The site on this Bacillus protein, a DUF1433 domain-containing protein, posed a mixed chemical problem. Its strands offered aromatic rings, small hydroxyl groups and exposed backbone, while the surrounding helices and loops carried charges of both signs. A nanobody (VHH) had to cover the nonpolar surface while finding partners for the polar groups it buried. All structures here were modelled, so every effect on binding is a prediction rather than a measurement.

Target sequence: MKEKSDQEKAEEFAEKMKPKIEERLHKKDIHHFIEKITFKKKVVISPMGYVTVDGYINDDAEKFYFSASLIHKSNEIGSMSYSPELSYRFKDWDKYKDEPKIKENYLNSLSKKEREQYLKDIGEKE

Starting nanobody: QVQLQESGGGLVQPGGSLRLSCAASGTIVSINDMGWYRQAPGKERELVASITSSGRPLYAESVEGRFTISRDNVKNTLYLQMNSLKPEDTAMYYCRDEDEDSWGQGTQVTVSS

Predicted complex (target, then binder):
Amino acid sequence: MKEKSDQEKAEEFAEKMKPKIEERLHKKDIHHFIEKITFKKKVVISPMGYVTVDGYINDDAEKFYFSASLIHKSNEIGSMSYSPELSYRFKDWDKYKDEPKIKENYLNSLSKKEREQYLKDIGEKE
Amino acid sequence: QVQLQESGGGLVQPGGSLRLSCAASGTIVSINDMGWYRQAPGKERELVASITSSGRPLYAESVEGRFTISRDNVKNTLYLQMNSLKPEDTAMYYCRDEDEDSWGQGTQVTVSS
């Protein structure tokens, strides 16, 4: 008999929940930006029983990273967190057409090269 | 020993802004992973924003676009700029040193009309 540590139990739970996390990410991915989802193996356990699973998109752990907080008791994603660059790849700009400065301000915050890549990632032309 | 002291909370109307500060000693915020967490009454403590030692921020879905985490290396202080505040942002806000697993005492933010 071998005891399972809290860490091992959390890793097993996280593995079971990965399909739900992927489903949530694909639902957010209105521009079809995601080509690959990678989960980090190490998980973190909060004192209150949340299990935190980190990952990244399209092999770019520096720009396109995310975190999921998972609730064991209900088998639910409690919350999702995204890097700014990933969050903007999920943004539905059609919902902001009455506030066009929001998109304009974001685009102007990027260098020319970054803006060109962003527009390509969301299927738009500059 | 790591000590974290939050300040800048208060009562604010919906749509208002606050800037939280976390003054640190016994640690260096520019080389540690740091975070802001919040806990509303009857709810679990949750991540609001974090920033790595290399400056990579992460924001909870519920606050993205409204909150900005930053730090000032000269003052050894972590900040959370909170704009467009909503009643659901009402909570006790905590600074955390992720590397040392150290918490501040918290500062209350109340968003009410």

Residues are numbered sequentially along each chain, not by an antibody scheme. The starting design bound mainly through CDR2 and the framework just after it. Binder Arg56 reached the target's Ala61, Glu62 and Tyr65, while binder Pro57, Leu58 and Tyr59 lay along the target's strands. From the framework, Glu61 formed salt bridges with target Arg24 and Lys28, Glu64 hydrogen-bonded to target Ser87, and Arg45 rested against target Met48.

All mutations were in the nanobody. Each mutant was built from and compared with the reference, the best design up to that point, which was initially the starting design.

## Mutant 1: position 56

Changing Arg56 to Leu in CDR2 was predicted to be strongly deleterious. The arginine had made a salt bridge with target Glu62, hydrogen-bonded to the backbone of target Ala61 and leaned on target Tyr65. Leucine can offer neither polar interaction, which may explain why the mutant could not be placed reliably on the target.

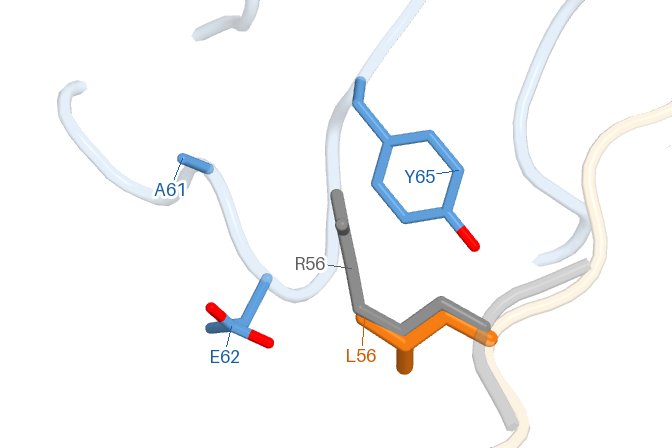
Arg56 to Leu overlaid on the reference pose near target Ala61, Glu62 and Tyr65, with the old side chain in gray, the new one in orange and target residues in blue. These views use one predicted model apiece and draw its polar contacts as dashes; the text follows the consensus of the predictions, so the two can differ.

## Mutant 2: position 58

With Leu58 to Tyr, the design came out far behind in the prediction. The leucine had nestled among the target's Tyr65, Phe66, Ser81 and Tyr82. An aromatic ring is chemically plausible in such company, but the model gave no dependable binding mode, so contacts could not explain the loss.

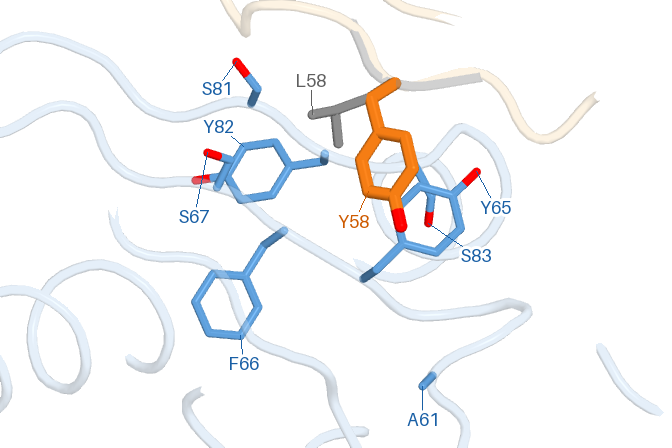
Leu58 to Tyr overlaid on the reference pose, with target Tyr65, Phe66, Ser81 and Tyr82.

## Mutant 3: positions 57, 58 and 59

Pro57 to Ile, Leu58 to Ser and Tyr59 to Asn together were expected to reduce affinity sharply. Binder Pro57 and Tyr59 had made backbone hydrogen bonds to target Tyr65 and Tyr82 respectively, and both had touched target Pro84. The mutations removed proline's backbone constraint and much of the segment's nonpolar surface. The pose became uncertain, and no single mutation could be blamed.

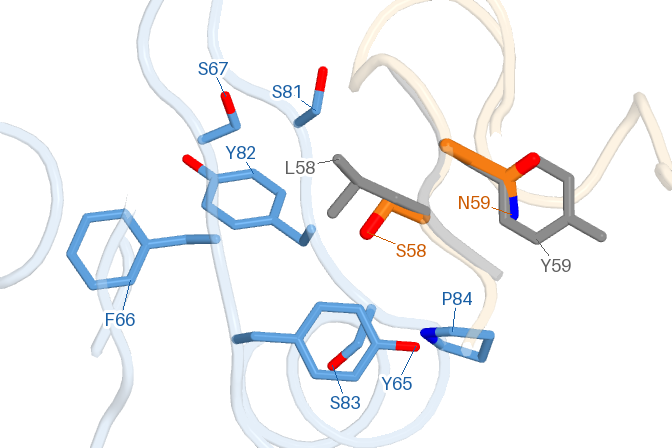
Leu58 to Ser and Tyr59 to Asn overlaid on the reference pose, with target Tyr65, Phe66, Tyr82 and Pro84.

## Mutant 4: positions 56 and 58

The pairing of Arg56 to His with Leu58 to Phe scored far below the reference. No trustworthy complex emerged. Histidine is shorter than arginine and mostly uncharged, so it was probably a poor partner for target Glu62. The effect of phenylalanine beside the target's aromatic residues could not be separated from that change.

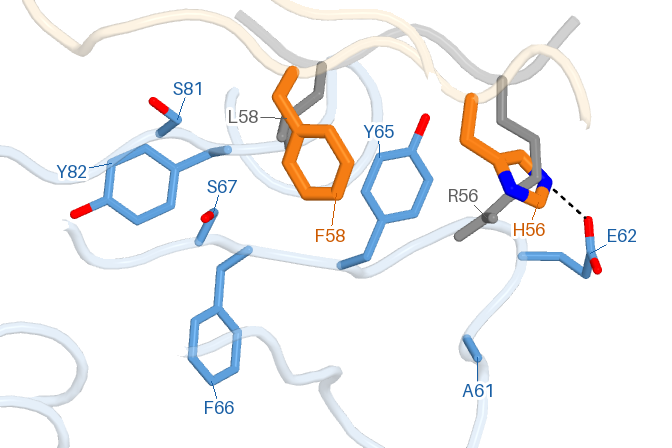
Arg56 to His and Leu58 to Phe, with target Ala61, Glu62, Tyr65, Phe66 and Tyr82.

## Mutant 5: positions 58 and 59

Combining Leu58 to Tyr with Tyr59 to Gln put the design far ahead in the prediction, and it became the reference. Binder Tyr58 lay against target Tyr65, Phe66 and Ser81, reaching Ser67 but losing Tyr82. Binder Gln59 kept the backbone pairing with target Tyr82 and the contact with Pro84, and added a hydrogen bond to target Ser87.

Elsewhere, binder Glu64 gained a backbone hydrogen bond with target Lys91 and a salt bridge with Lys95. Binder Arg45 left target Met48, binder Glu61 lost its salt bridge with target Lys28, and binder Arg56 came close to the like charge of target Lys40.

This design differed from mutant 2 only at position 59, so glutamine made the difference when Tyr58 was present. Its flexible amide probably suited target Ser87 better than a bulky ring did. Whether Tyr58 itself helped remained open, since Gln59 was never tried with Leu58.

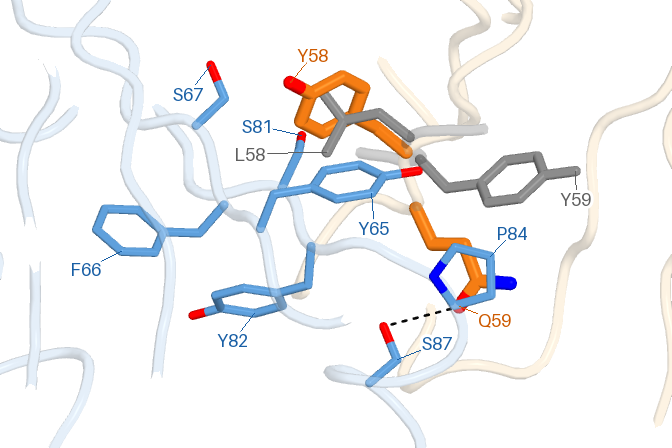
Leu58 to Tyr and Tyr59 to Gln, with target Tyr65, Phe66, Ser67, Tyr82, Pro84 and Ser87.

## Mutant 6: positions 56 and 59

A large drop in affinity was expected from Arg56 to Ser plus Gln59 to Ala. Serine probably could not reach the backbone of target Ala61 as arginine had, and alanine has no side-chain group to bond with target Ser87. Either loss could have contributed to the unresolved binding mode.

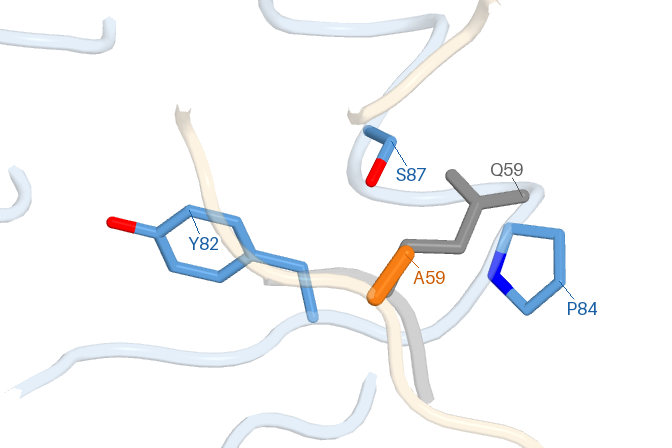
Gln59 to Ala overlaid on the reference pose, with target Tyr82, Pro84 and Ser87.

## Mutant 7: positions 31, 58 and 59

Ile31 to Val, Tyr58 to Leu and Gln59 to Tyr gave a mutant that scored far below the reference. It was essentially the starting design with a conservative CDR1 change at a position that made no stable target contact. Binder Leu58 traded target Ser67 for Tyr82, and binder Tyr59 lacked the hydrogen bond to target Ser87.

Binder Glu64 returned to target Ser87, giving up Lys91 and Lys95. A restored salt bridge from binder Glu61 to target Lys28 and a new hydrogen bond from binder Glu44 to target Tyr50 apparently did not compensate.

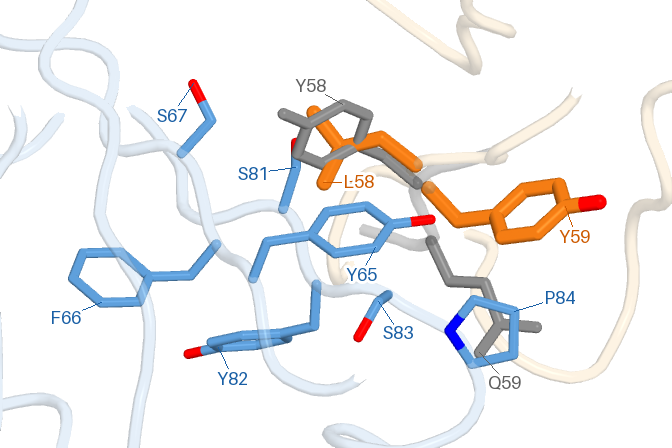
Tyr58 to Leu and Gln59 to Tyr, with target Tyr65, Phe66, Ser67, Tyr82 and Pro84.

## Mutant 8: positions 29 and 59

Val29 to Ile with Gln59 to Tyr was predicted to be highly deleterious. Binder Val29, in CDR1, had no lasting contact with the target. The other mutation recreated the Tyr58 and Tyr59 pair of mutant 2, and again the model could not settle on a pose. That repetition suggested the adjacent tyrosines were the problem.

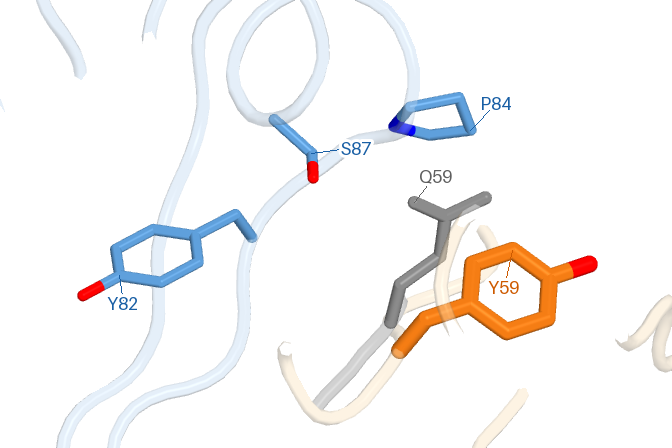
Gln59 to Tyr, with target Tyr82, Pro84 and Ser87.

## Mutant 9: positions 56, 57 and 58

The mutant carrying Arg56 to Lys, Pro57 to Leu and Tyr58 to Val came out far behind in the prediction. Its placement was unreliable, so any explanation was inference. Lysine keeps the charge but lacks arginine's flat hydrogen-bonding group, leucine loosens the backbone, and valine would cover less of the target surface around Tyr65 and Phe66.

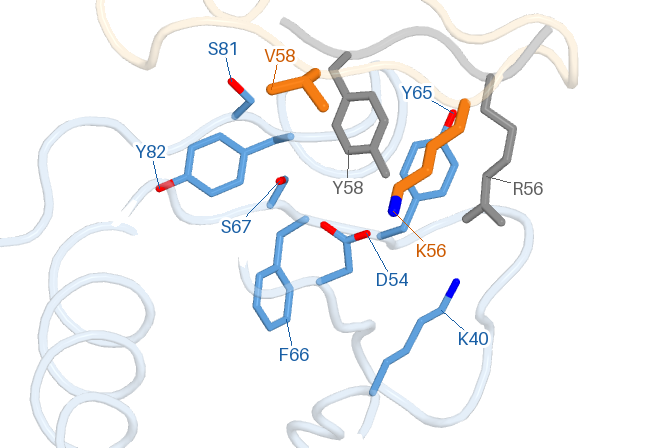
Arg56 to Lys and Tyr58 to Val overlaid on the reference pose, with target Lys40, Tyr65, Phe66 and Ser67.

## Mutant 10: positions 58 and 59

Tyr58 to Gln together with Gln59 to Asn was expected to reduce affinity greatly. The model found no convincing arrangement. Glutamine put a polar chain where a ring had covered the target's strands, and asparagine, one carbon shorter than glutamine, may have fallen short of target Ser87.

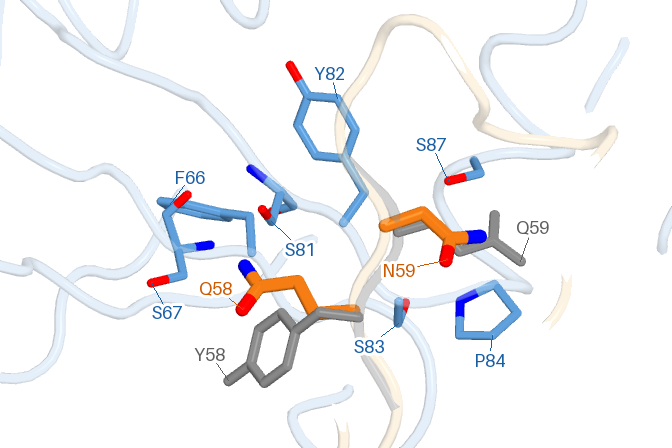
Tyr58 to Gln and Gln59 to Asn overlaid on the reference pose, with target Phe66, Ser67, Tyr82 and Ser87.

## Mutant 11: position 59

On its own, Gln59 to Met scored below the reference. Methionine, similar in length and flexibility, preserved the backbone pairing with target Tyr82 and the contact with Pro84. Only the hydrogen bond to target Ser87 disappeared. This was the cleanest evidence that the polar tip of binder Gln59 contributed to predicted binding.

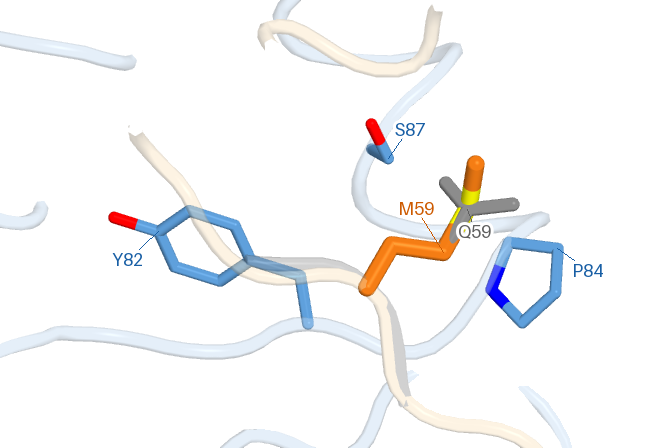
Gln59 to Met, with target Tyr82, Pro84 and Ser87.

## Mutant 12: positions 57, 58 and 59

For Pro57 to Gly, Tyr58 to His and Gln59 to Asn, the predicted effect was strongly deleterious. Glycine removed the ring that had touched target Pro84, histidine offered the strands a smaller and more polar face, and asparagine shortened the reach toward target Ser87. With no well-defined complex, their separate costs were unknown.

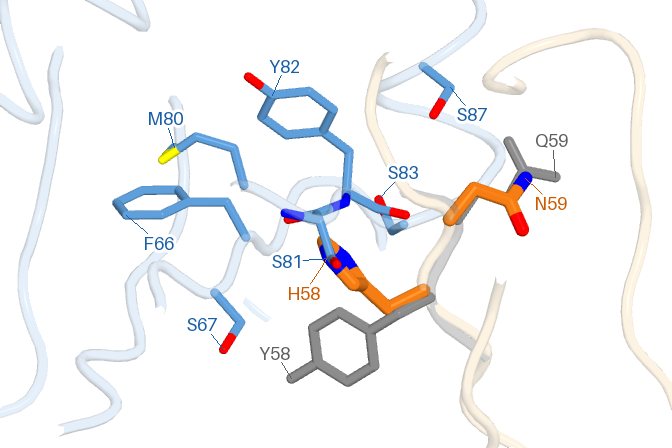
Tyr58 to His and Gln59 to Asn overlaid on the reference pose, with target Phe66, Ser67, Tyr82 and Ser87.

## Mutant 13: positions 56 and 59

Introducing Arg56 to Ser and Gln59 to Tyr left the design far behind in the prediction. Serine removed a positive charge near target Lys40, but also the long side chain that had reached target Ala61 and Tyr65. The adjacent binder tyrosines were back too, and once more the binding mode was indeterminate.

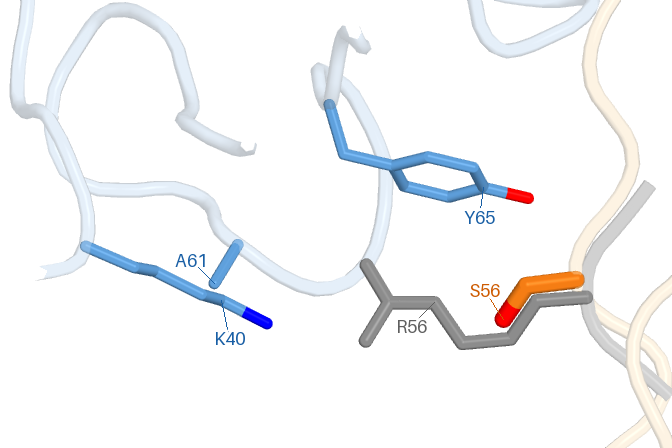
Arg56 to Ser overlaid on the reference pose, with target Lys40, Ala61 and Tyr65.

## Mutant 14: position 96

Arg96 to Tyr, in CDR3, was predicted to be beneficial, and this mutant became the reference. The arginine had made no consistent target contact, whereas the tyrosine settled against target Met48. Binder Tyr37 joined it there, binder Glu98 met target Pro47, and binder Tyr58 gained contact with target Tyr82. Aromatic rings pair well with methionine, so the mutation probably helped establish a second, largely nonpolar patch.

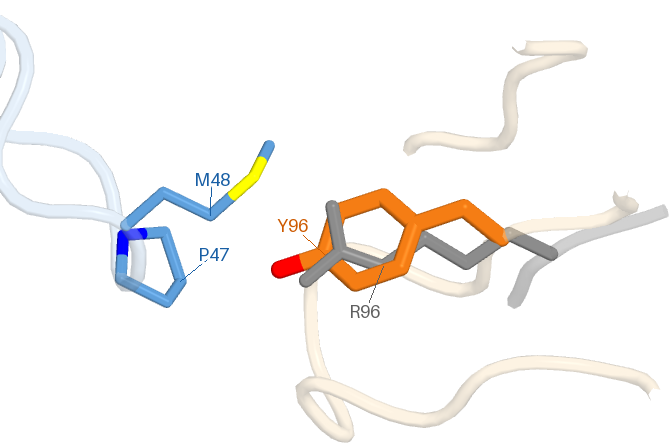
Arg96 to Tyr, with target Pro47 and Met48.

## Mutant 15: positions 56, 57 and 98

Arg56 to Lys, Pro57 to Leu and Glu98 to Tyr collectively scored far below the reference. Binder Lys56 stayed beside target Tyr65 and Lys40, but lost the hydrogen bond to Ala61 and the salt bridge with Glu62 that arginine made in this reference. Binder Leu57 kept proline's contacts. Binder Tyr98 and Asp101 both lost touch with target Pro47, and binder Tyr58 parted from target Tyr82. Both patches thus lost contacts, though the penalty could not be assigned to one mutation.

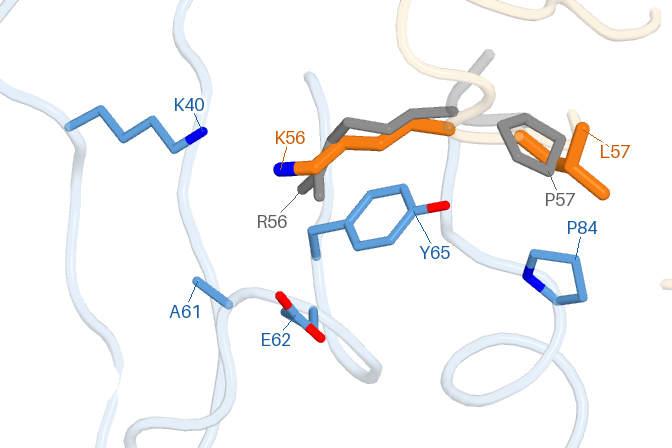
Arg56 to Lys and Pro57 to Leu, with target Lys40, Ala61, Glu62, Tyr65 and Pro84.

## Mutant 16: positions 31, 99 and 100

Ile31 to Ser, Asp99 to Ser and Glu100 to Gln were together expected to enhance affinity, and all were carried forward. None of these binder positions held a stable target contact before or after, so contacts did not explain the gain. Removing two negative charges from the acidic CDR3 may have helped indirectly, but no mutation was tested alone.

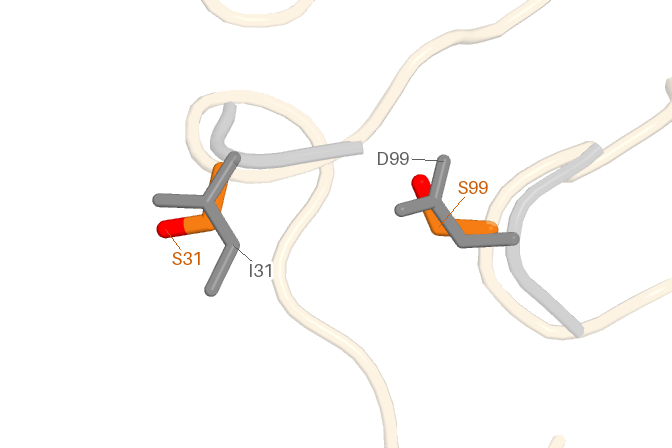
Ile31 to Ser and Asp99 to Ser, with no target residue close enough to be drawn.

## The resulting design

Mutant 16 was the best overall, coming out far ahead of the starting design in the prediction, with a confidently modelled interface. It carried Ile31 to Ser, Leu58 to Tyr, Tyr59 to Gln, Arg96 to Tyr, Asp99 to Ser and Glu100 to Gln.

Final nanobody: QVQLQESGGGLVQPGGSLRLSCAASGTIVSSNDMGWYRQAPGKERELVASITSSGRPYQAESVEGRFTISRDNVKNTLYLQMNSLKPEDTAMYYCYDESQDSWGQGTQVTVSS

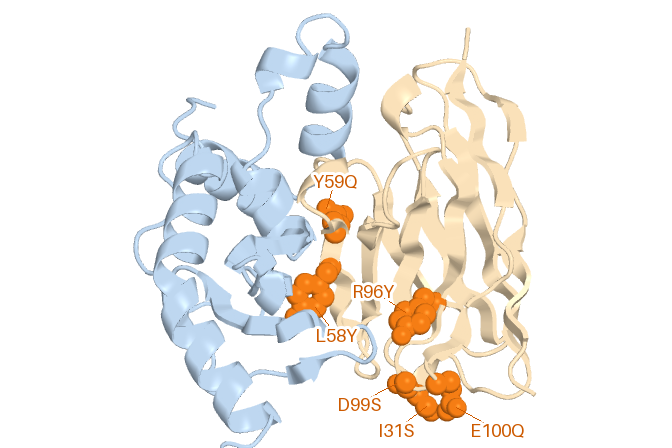
The whole final complex, with the target in pale blue, the binder in pale orange and side chains that differ from the start as orange spheres.

## What the predictions favored

The core of the interface was binder positions 56 to 59. The predictions favored arginine at 56, reaching target Ala61 and Glu62 despite nearby Lys40. Proline stayed at 57, although it was never changed alone. Tyrosine at 58 covered the target's strands around Tyr65, Phe66 and Tyr82, but was favored only once tyrosine had left position 59. There the best choice was glutamine, whose backbone paired with target Tyr82 while its side chain could bond to Ser87.

A second patch favored an aromatic residue at binder position 96, joining binder Tyr37 and Trp103 around target Met48, with binder Glu98 and Asp101 against target Pro47. Framework Glu61 and Glu64 supplied acidic partners for target Arg24 and Lys95, though neither was mutated.

The predictions argued against replacing binder Arg56, placing tyrosines at both 58 and 59, or removing the amide at 59. Smaller or more polar residues at 58, and asparagine at 59, also fared badly, although only in combination with other mutations.